Biochemist: The target is the putative Se/S carrier protein-like domain-containing protein from Eubacteriales: MKKTVFVFGTLTYTQRGREALRRRGILTKIIRTPVQYRNGSCGYSLLVINRVDESVEILRAMNIPVQGVYPADLE

The starting nanobody, numbered sequentially along its chain, is: QVQLVESGGGLVQAGGSLRLSCAASGLGSYYPFMGWFRQAPGKEREFVAAITRLGSADYADSVKGRFTISRDNSKNTQYLQMNSLKPEDTAVYYCAATSNFNPTIAGNIQYWGQGTQVTVSS

A model of the two together, with the target as the first chain:
Amino acid sequence: MKKTVFVFGTLTYTQRGREALRRRGILTKIIRTPVQYRNGSCGYSLLVINRVDESVEILRAMNIPVQGVYPADLE
Amino acid sequence: QVQLVESGGGLVQAGGSLRLSCAASGLGSYYPFMGWFRQAPGKEREFVAAITRLGSADYADSVKGRFTISRDNSKNTQYLQMNSLKPEDTAVYYCAATSNFNPTIAGNIQYWGQGTQVTVSS
């Protein structure tokens, strides 16, 4: 199963994202955004290993600012 | 390489319908959003519709109730059903795909198709 990284701009938004997903039974880990996805900004990310499509829906519905969603292990 | 190939554009009378398709290839990354933008002559490219992998859709106000976006993830293909077409819908329609969480802004789109012309005659 491919791991997916949800990139956020701040630790606060990352923590809100984790809590929102946790309440729906989706467990995630906060990590520093991988260097290939920082692109001039510093940030924090959630590592999500299952129910990725549902995680997108939840974070959108709660208006939590996510910058983007990328694979955890590129190439 | 990523390629987005649109089809289904053409000439249609006002009040008519068209269905656009966009097939994606080379999408090795997860792309939560696919969508459509359009550009009429002399105007900026504008958002039309976007859809998530689970089918949640957003529409521009000008097309709500007339256009329906859908997505078949097994084929990496999205569709735009356009009903009750009006002359002001005349534009080049561009397929779009992105990992960015705000797909309604053209600057956030990572991949574009070459566009398909839709012309609505009165």

Structural biologist: All structures and binding effects here are computed estimates that no experiment has tested.

Biochemist: The first mutant changes the binder's leucine 54 to lysine and serine 99 to leucine. Leu54, in CDR2, rests against target Asp53, Glu54 and Glu57. Ser99, in CDR3, hydrogen-bonds to the backbone of target Val69 and touches Tyr70. What happens?

Structural biologist: Predicted binding is sharply reduced, with no reliable placement on the target. Leucine cannot reproduce serine's side-chain hydrogen bond, but either substitution could be responsible. The starting design remains the running best.

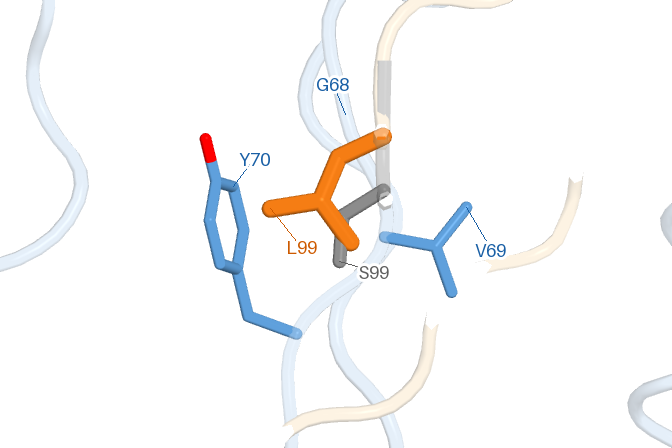
Serine 99 to leucine near target Gly68, Val69 and Tyr70, with the old side chain gray, the new one orange and the target blue. Only one of the repeated predictions is pictured each time, with dashes for its possible hydrogen bonds; the text counts only contacts that most of the models share.

Biochemist: What about serine 99 to aspartate with phenylalanine 101 to isoleucine? Phe101, also in CDR3, lies against target Val56, Arg60, Val66 and Val69, and pairs backbones with Gln67.

Structural biologist: This should be a far weaker binder, and its modelled position is uncertain. Aspartate may sit poorly beside a backbone carbonyl, and isoleucine may underfill the ring's space.

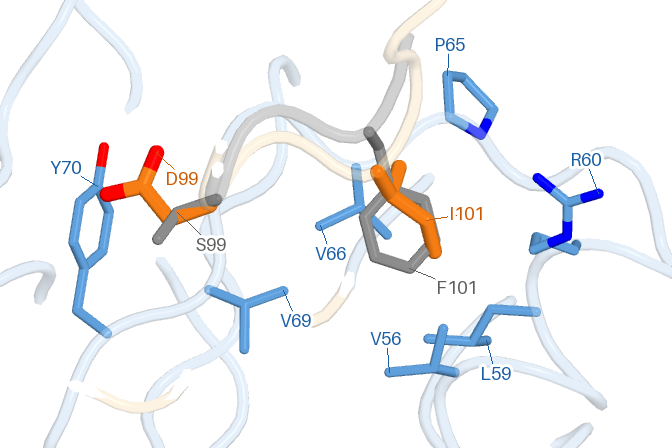
Serine 99 to aspartate and phenylalanine 101 to isoleucine, with target Val56, Arg60, Val66 and Val69.

Biochemist: In CDR1, Ser29 touches target Pro71, and Pro32 touches Val56 and Val69. Suppose we change serine 29 to tryptophan and proline 32 to valine.

Structural biologist: The pair is predicted to boost binding and becomes the running best. Trp29 keeps Pro71, reaches target Lys2 and Val52, and hydrogen-bonds to Thr4. Val32 keeps proline's partners, while binder Tyr30 trades Val52 and Asp53 for Tyr70 and Pro71. The indole's wider coverage plausibly helps, though valine may contribute too.

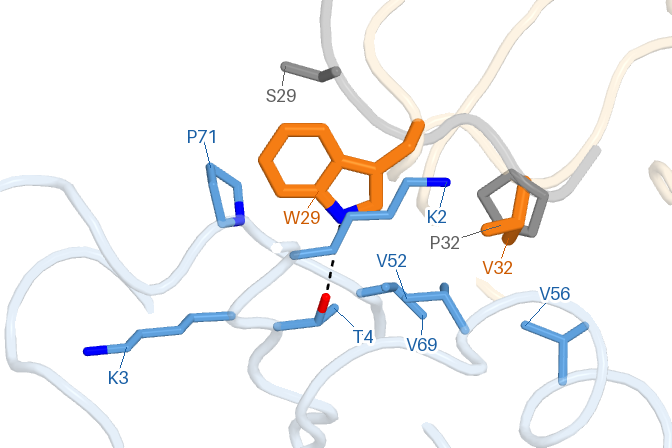
Serine 29 to tryptophan and proline 32 to valine near target Lys2, Thr4, Val52, Val56 and Pro71, with the old binder laid onto the new pose.

Biochemist: And serine 99 to arginine with asparagine 100 to glutamine? Ser99 still bonds to target Val69, while Asn100 only grazes Gln67 and Gly68.

Structural biologist: Predicted binding falls steeply. Arg99 keeps the backbone pairing and touches Tyr70, but its side chain makes no bond to Val69. Gln100 stays marginal. The binder's Trp29–Thr4 and Phe101–Gln67 hydrogen bonds also disappear, suggesting that the longer side chains unsettle the fit.

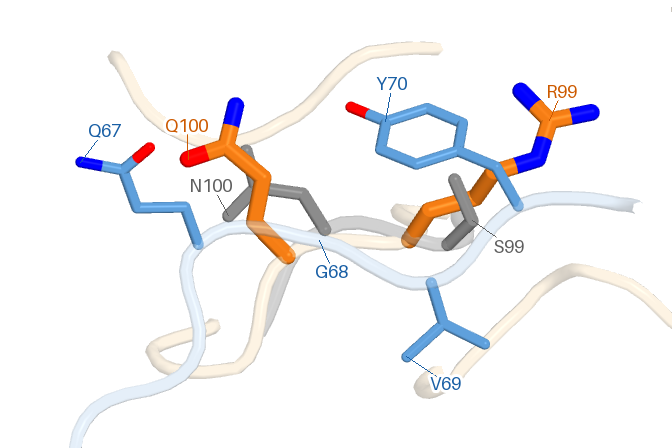
Serine 99 to arginine and asparagine 100 to glutamine beside target Gln67 through Tyr70.

Biochemist: How does serine 99 to asparagine fare alone, given serine's bonds to that Val69 backbone?

Structural biologist: It is expected to give a much stronger binder, and we carry it forward. Asn99 bonds to Val69 through both backbone and side chain, as serine does, and binder Phe101 gains target Leu59. The amide may meet the strand with better geometry, but the contacts hardly explain so large a gain.

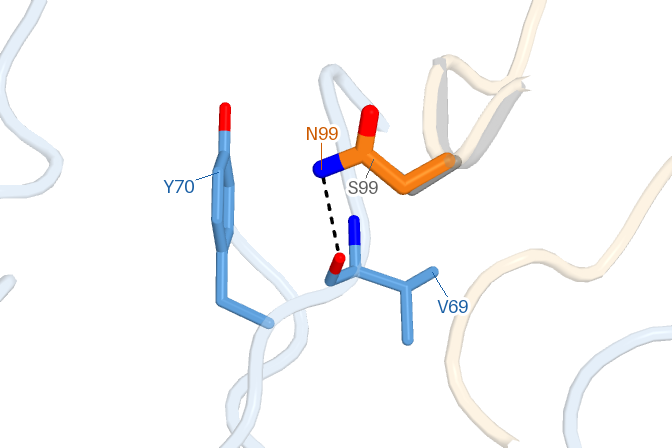
Serine 99 to asparagine beside target Val69 and Tyr70.

Biochemist: Now take tryptophan 29 to serine and asparagine 102 to arginine. Trp29 engages target Lys2, Thr4, Val52 and Pro71; Asn102, in CDR3, has no lasting contact.

Structural biologist: Together they are predicted to diminish binding greatly. Ser29 merely brushes target Met1, and Arg102 finds no steady partner. Binder Tyr30 gains a bond to Lys3 but leaves Val69, and Val32 leaves Val56. Losing the indole probably loosens CDR1, although arginine may share the blame.

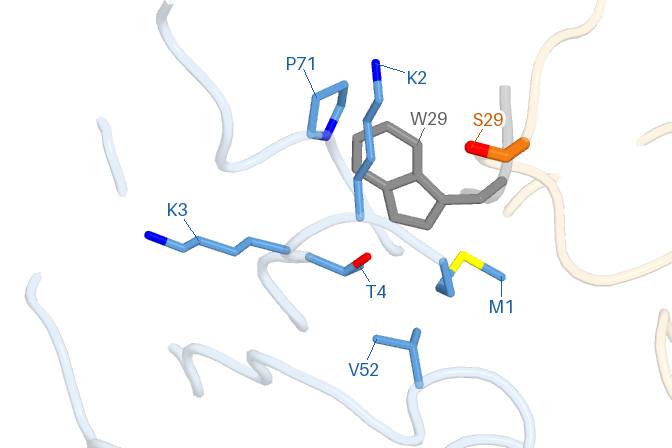
Tryptophan 29 to serine, with target Met1, Lys2, Thr4, Val52 and Pro71.

Biochemist: Its neighbor Tyr30 lies along target Val69, Tyr70 and Pro71. What does tyrosine 30 to isoleucine do?

Structural biologist: Predicted binding is greatly reduced. Ile30 makes no lasting contact, and Trp29 loses target Thr4 and Val52. Hydrophobicity alone seems insufficient: tyrosine's reach and flat ring may both cover the strand and help position Trp29.

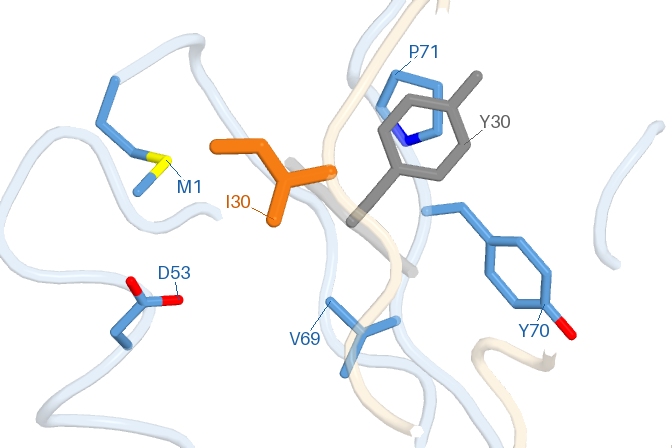
Tyrosine 30 to isoleucine near target Val69, Tyr70 and Pro71.

Biochemist: Consider aspartate 58 to glutamate with phenylalanine 101 to tryptophan. Asp58, in CDR2, forms a salt bridge with target Arg60, and Phe101 sits among Val56, Leu59, Arg60, Val66 and Val69.

Structural biologist: Predicted binding is improved, making this the running best. Glu58 preserves the salt bridge. Trp101 keeps the phenyl ring's partners, adds contact with target Phe6 and Gln67, and gains a hydrogen bond to Arg60. Binder Thr52 shifts its packing from Glu57 and Arg60 to Val56. The larger ring may fill this mostly nonpolar site better, though this mutant cannot separate the two effects.

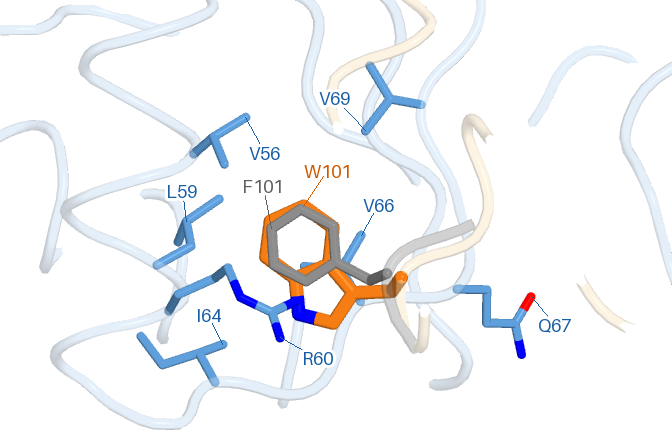
Phenylalanine 101 to tryptophan among target Val56, Leu59, Arg60, Val66, Gln67 and Val69.

Biochemist: Phe33, in CDR1, leans on target Arg60, and Leu54 on Asp53, Glu54 and Glu57. What comes of phenylalanine 33 to glutamine plus leucine 54 to arginine?

Structural biologist: A much weaker binder is expected, with no dependable model of the complex. Arginine looks complementary to those acids, but leucine may be valuable for lying against their carbon stems. Removing the ring beside Arg60 could also explain the loss.

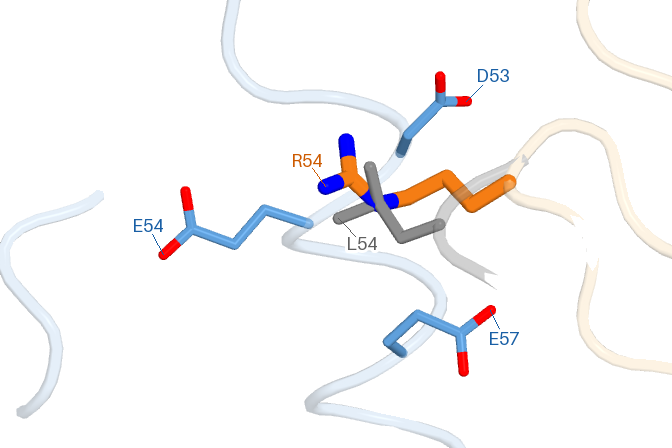
Leucine 54 to arginine beside target Asp53, Glu54 and Glu57.

Biochemist: And tyrosine 30 to asparagine with leucine 54 to glutamate? That involves the ring on target Val69 through Pro71 and the same leucine on the acidic helix.

Structural biologist: Predicted binding drops heavily, and the binder has no well-defined position. Glu54 on the binder would face like charges, while Asn30 probably cannot cover the strand as tyrosine does.

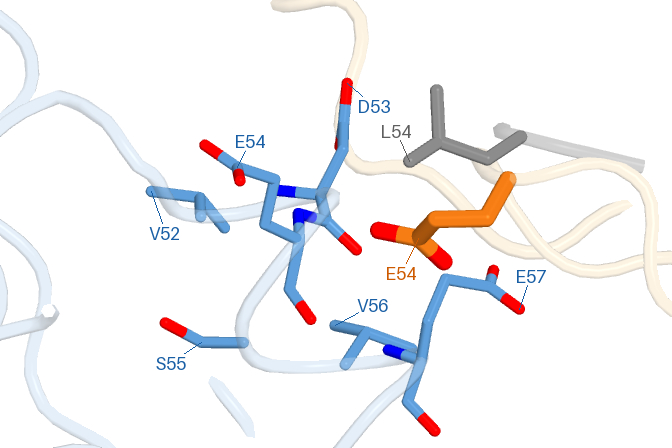
Leucine 54 to glutamate near target Asp53, Glu54 and Glu57, with the mutant laid onto the earlier design's pose.

Biochemist: Ser56, in CDR2, hydrogen-bonds to target Glu57, and Asn99 to Val69. What about serine 56 to threonine and asparagine 99 to serine?

Structural biologist: These are predicted to diminish binding substantially. Both positions keep their hydrogen bonds, and binder Asn100 gains one to Tyr70, but Thr52 loses target Val56 and Leu54 loses Glu54. The result fits the earlier preference for Asn99, though threonine's extra methyl may also disturb CDR2.

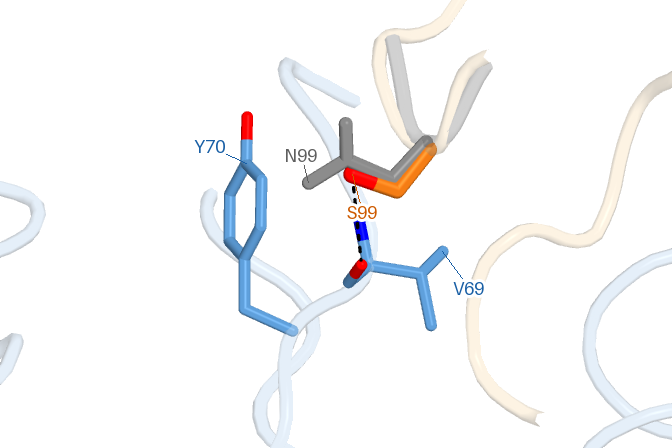
Asparagine 99 to serine beside target Val69 and Tyr70.

Biochemist: Suppose we change tyrosine 30 to lysine and phenylalanine 33 to threonine, replacing the rings on the target's Val69–Pro71 stretch and Arg60.

Structural biologist: Expected binding is far weaker, and no trustworthy arrangement emerges. Neither a flexible lysine nor a small threonine offers a flat face, so lost packing at either site is a plausible cause.

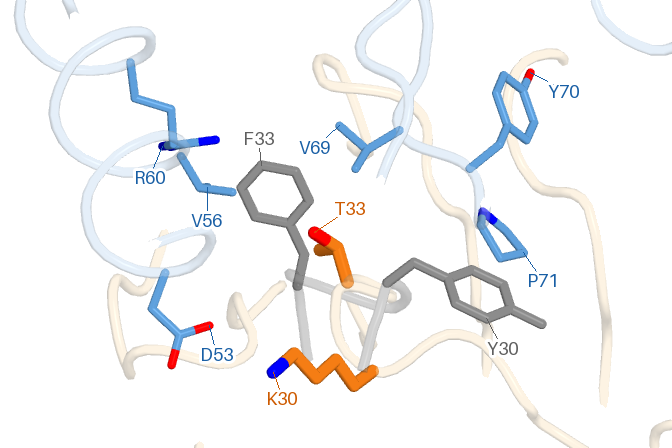
Tyrosine 30 to lysine and phenylalanine 33 to threonine, with target Arg60, Val69, Tyr70 and Pro71.

Biochemist: What does tryptophan 101 to phenylalanine do with Glu58 retained? Trp101 fills the site between target Phe6, Leu59 and Val66, and hydrogen-bonds to Arg60 and Gln67.

Structural biologist: Predicted binding is reduced. Phe101 keeps the nonpolar partners but loses both hydrogen bonds and the contact with Gln67, although binder Asn100 now bonds to that residue. This isolates a benefit of tryptophan, probably a fuller fit that supports those bonds.

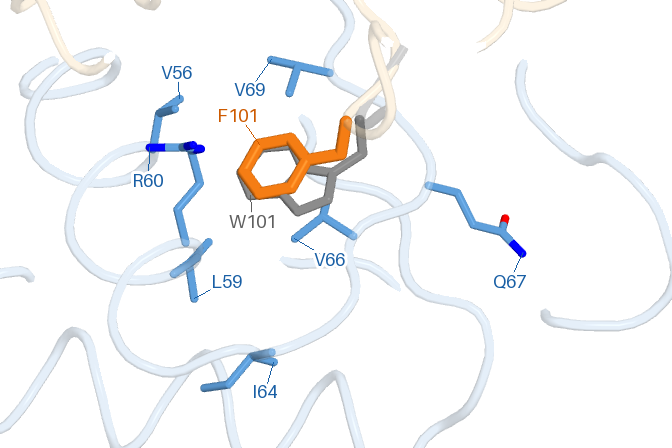
Tryptophan 101 to phenylalanine among target Val56, Leu59, Arg60, Val66, Gln67 and Val69.

Biochemist: And tryptophan 101 to tyrosine in that same site, with serine 56 to aspartate, where serine bonds to target Glu57?

Structural biologist: This is expected to be a far weaker binder, and it cannot be placed with confidence. Asp56 would replace a hydrogen-bond donor with a charge that repels Glu57. Tyrosine might also bury its hydroxyl among nonpolar residues.

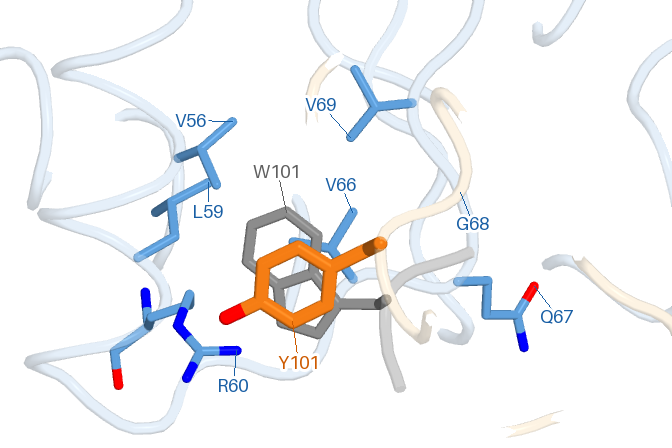
Tryptophan 101 to tyrosine, with target Val56, Leu59, Arg60, Val66 and Val69.

Biochemist: Take tyrosine 30 to phenylalanine with arginine 53 to glycine. Tyr30 covers target Val69 through Pro71, and Arg53, in CDR2, rests on Asp53.

Structural biologist: Predicted binding is sharply reduced. Phe30 keeps Pro71 and reaches target Leu74 but leaves Val69 and Tyr70. Gly53 scarcely meets Asp53, and Trp29 loses Thr4 and Val52. The missing hydroxyl may let the ring shift, or glycine may loosen CDR2.

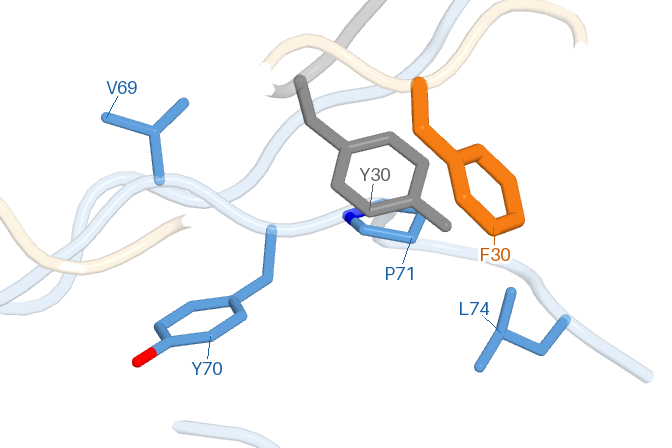
Tyrosine 30 to phenylalanine near target Val69, Tyr70, Pro71 and Leu74.

Biochemist: What about leucine 54 to tryptophan and glycine 55 to aspartate? Leu54 lies on the target's acidic helix, and Gly55 just brushes Glu57.

Structural biologist: The pair is predicted to diminish binding severely, leaving no credible bound arrangement. The indole may be too bulky, while aspartate brings negative charge near Glu57 and could strain a turn that suits glycine.

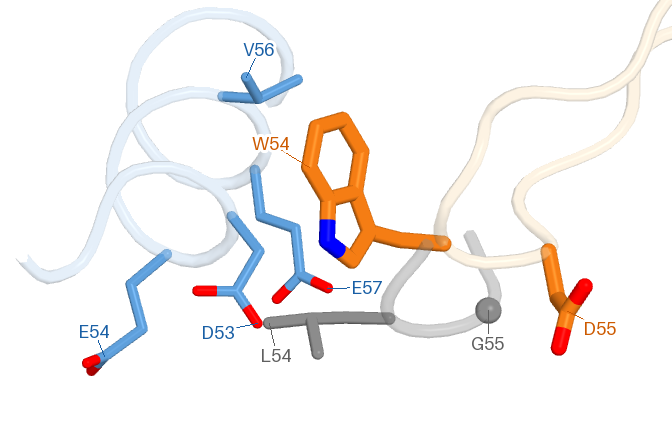
Leucine 54 to tryptophan and glycine 55 to aspartate beside target Asp53, Glu54, Val56 and Glu57.

Biochemist: Thr52, in CDR2, touches target Val56 and hydrogen-bonds to Glu57. How does threonine 52 to serine compare?

Structural biologist: Predicted binding falls a long way. Ser52 keeps the hydrogen bond but loses Val56, and binder Trp101 loses its side-on contact with Gln67. Threonine's methyl apparently matters, perhaps supplying nonpolar contact while holding the hydroxyl in place.

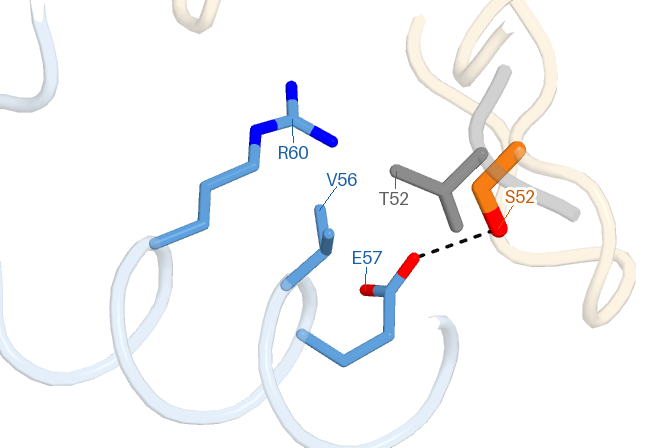
Threonine 52 to serine near target Val56, Glu57 and Arg60.

Biochemist: And proline 103 to aspartate, in CDR3, where proline only grazes target Arg60?

Structural biologist: A much weaker binder is expected. Asp103 finds no lasting partner, Trp101 loses its hydrogen bond to Arg60, and Thr52 shifts from Val56 toward Glu57. Proline probably acts indirectly, stiffening the loop that presents Trp101.

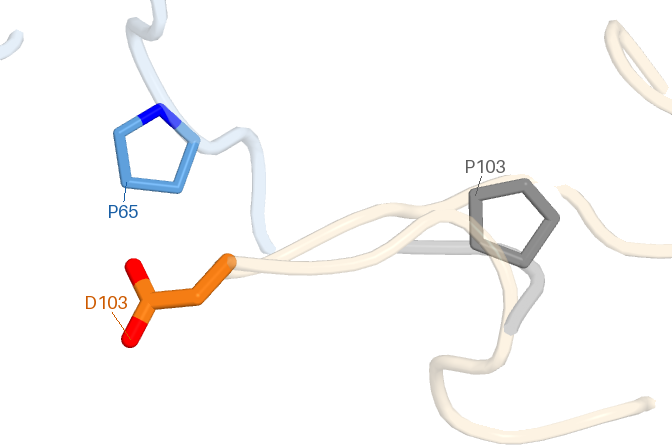
Proline 103 to aspartate near target Pro65, with the old binder laid onto the new pose.

Biochemist: Which design is best overall?

Structural biologist: The one carrying Trp29, Val32, Glu58, Asn99 and Trp101. It is predicted to bind far more strongly than the start, with a confidently modelled interface. Its sequence is: QVQLVESGGGLVQAGGSLRLSCAASGLGWYYVFMGWFRQAPGKEREFVAAITRLGSAEYADSVKGRFTISRDNSKNTQYLQMNSLKPEDTAVYYCAATNNWNPTIAGNIQYWGQGTQVTVSS

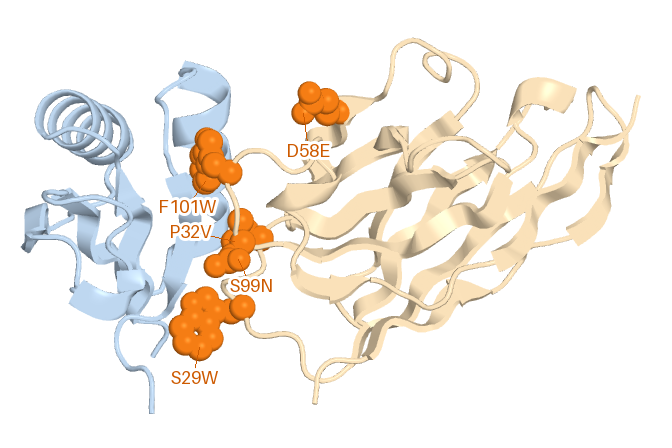
The final complex, with the target pale blue, the binder pale orange and side chains that differ from the start as orange spheres.

Biochemist: So what does this target want from a binder?

Structural biologist: The predictions favor broad aromatic contact supported by well-placed hydrogen bonds. In CDR3, they favor Trp101 between the target's helix and strand, Asn99 bonding to the Val69 backbone, and Pro103 apparently bracing the loop. In CDR1, they favor Tyr30 along target Val69 through Pro71 and probably Trp29 beside Thr4 and Val52.

On the target's helix, the favored design sets Thr52 against Val56, the hydroxyls of Thr52 and Ser56 toward Glu57, and Arg53 and Leu54 along the acidic face. Phe33 and an acid at 58 meet target Arg60. Apart from Thr52, these preferences are tentative, and neither Val32 nor Glu58 has a separately established benefit.

The predictions argue against shrinking binder positions 52 or 101, removing the ring at 30, or replacing Pro103 with aspartate. With less certainty, because those substitutions come in pairs, they also discourage acids facing Glu57, charged or bulky replacements for Leu54, and leucine, aspartate or arginine at 99.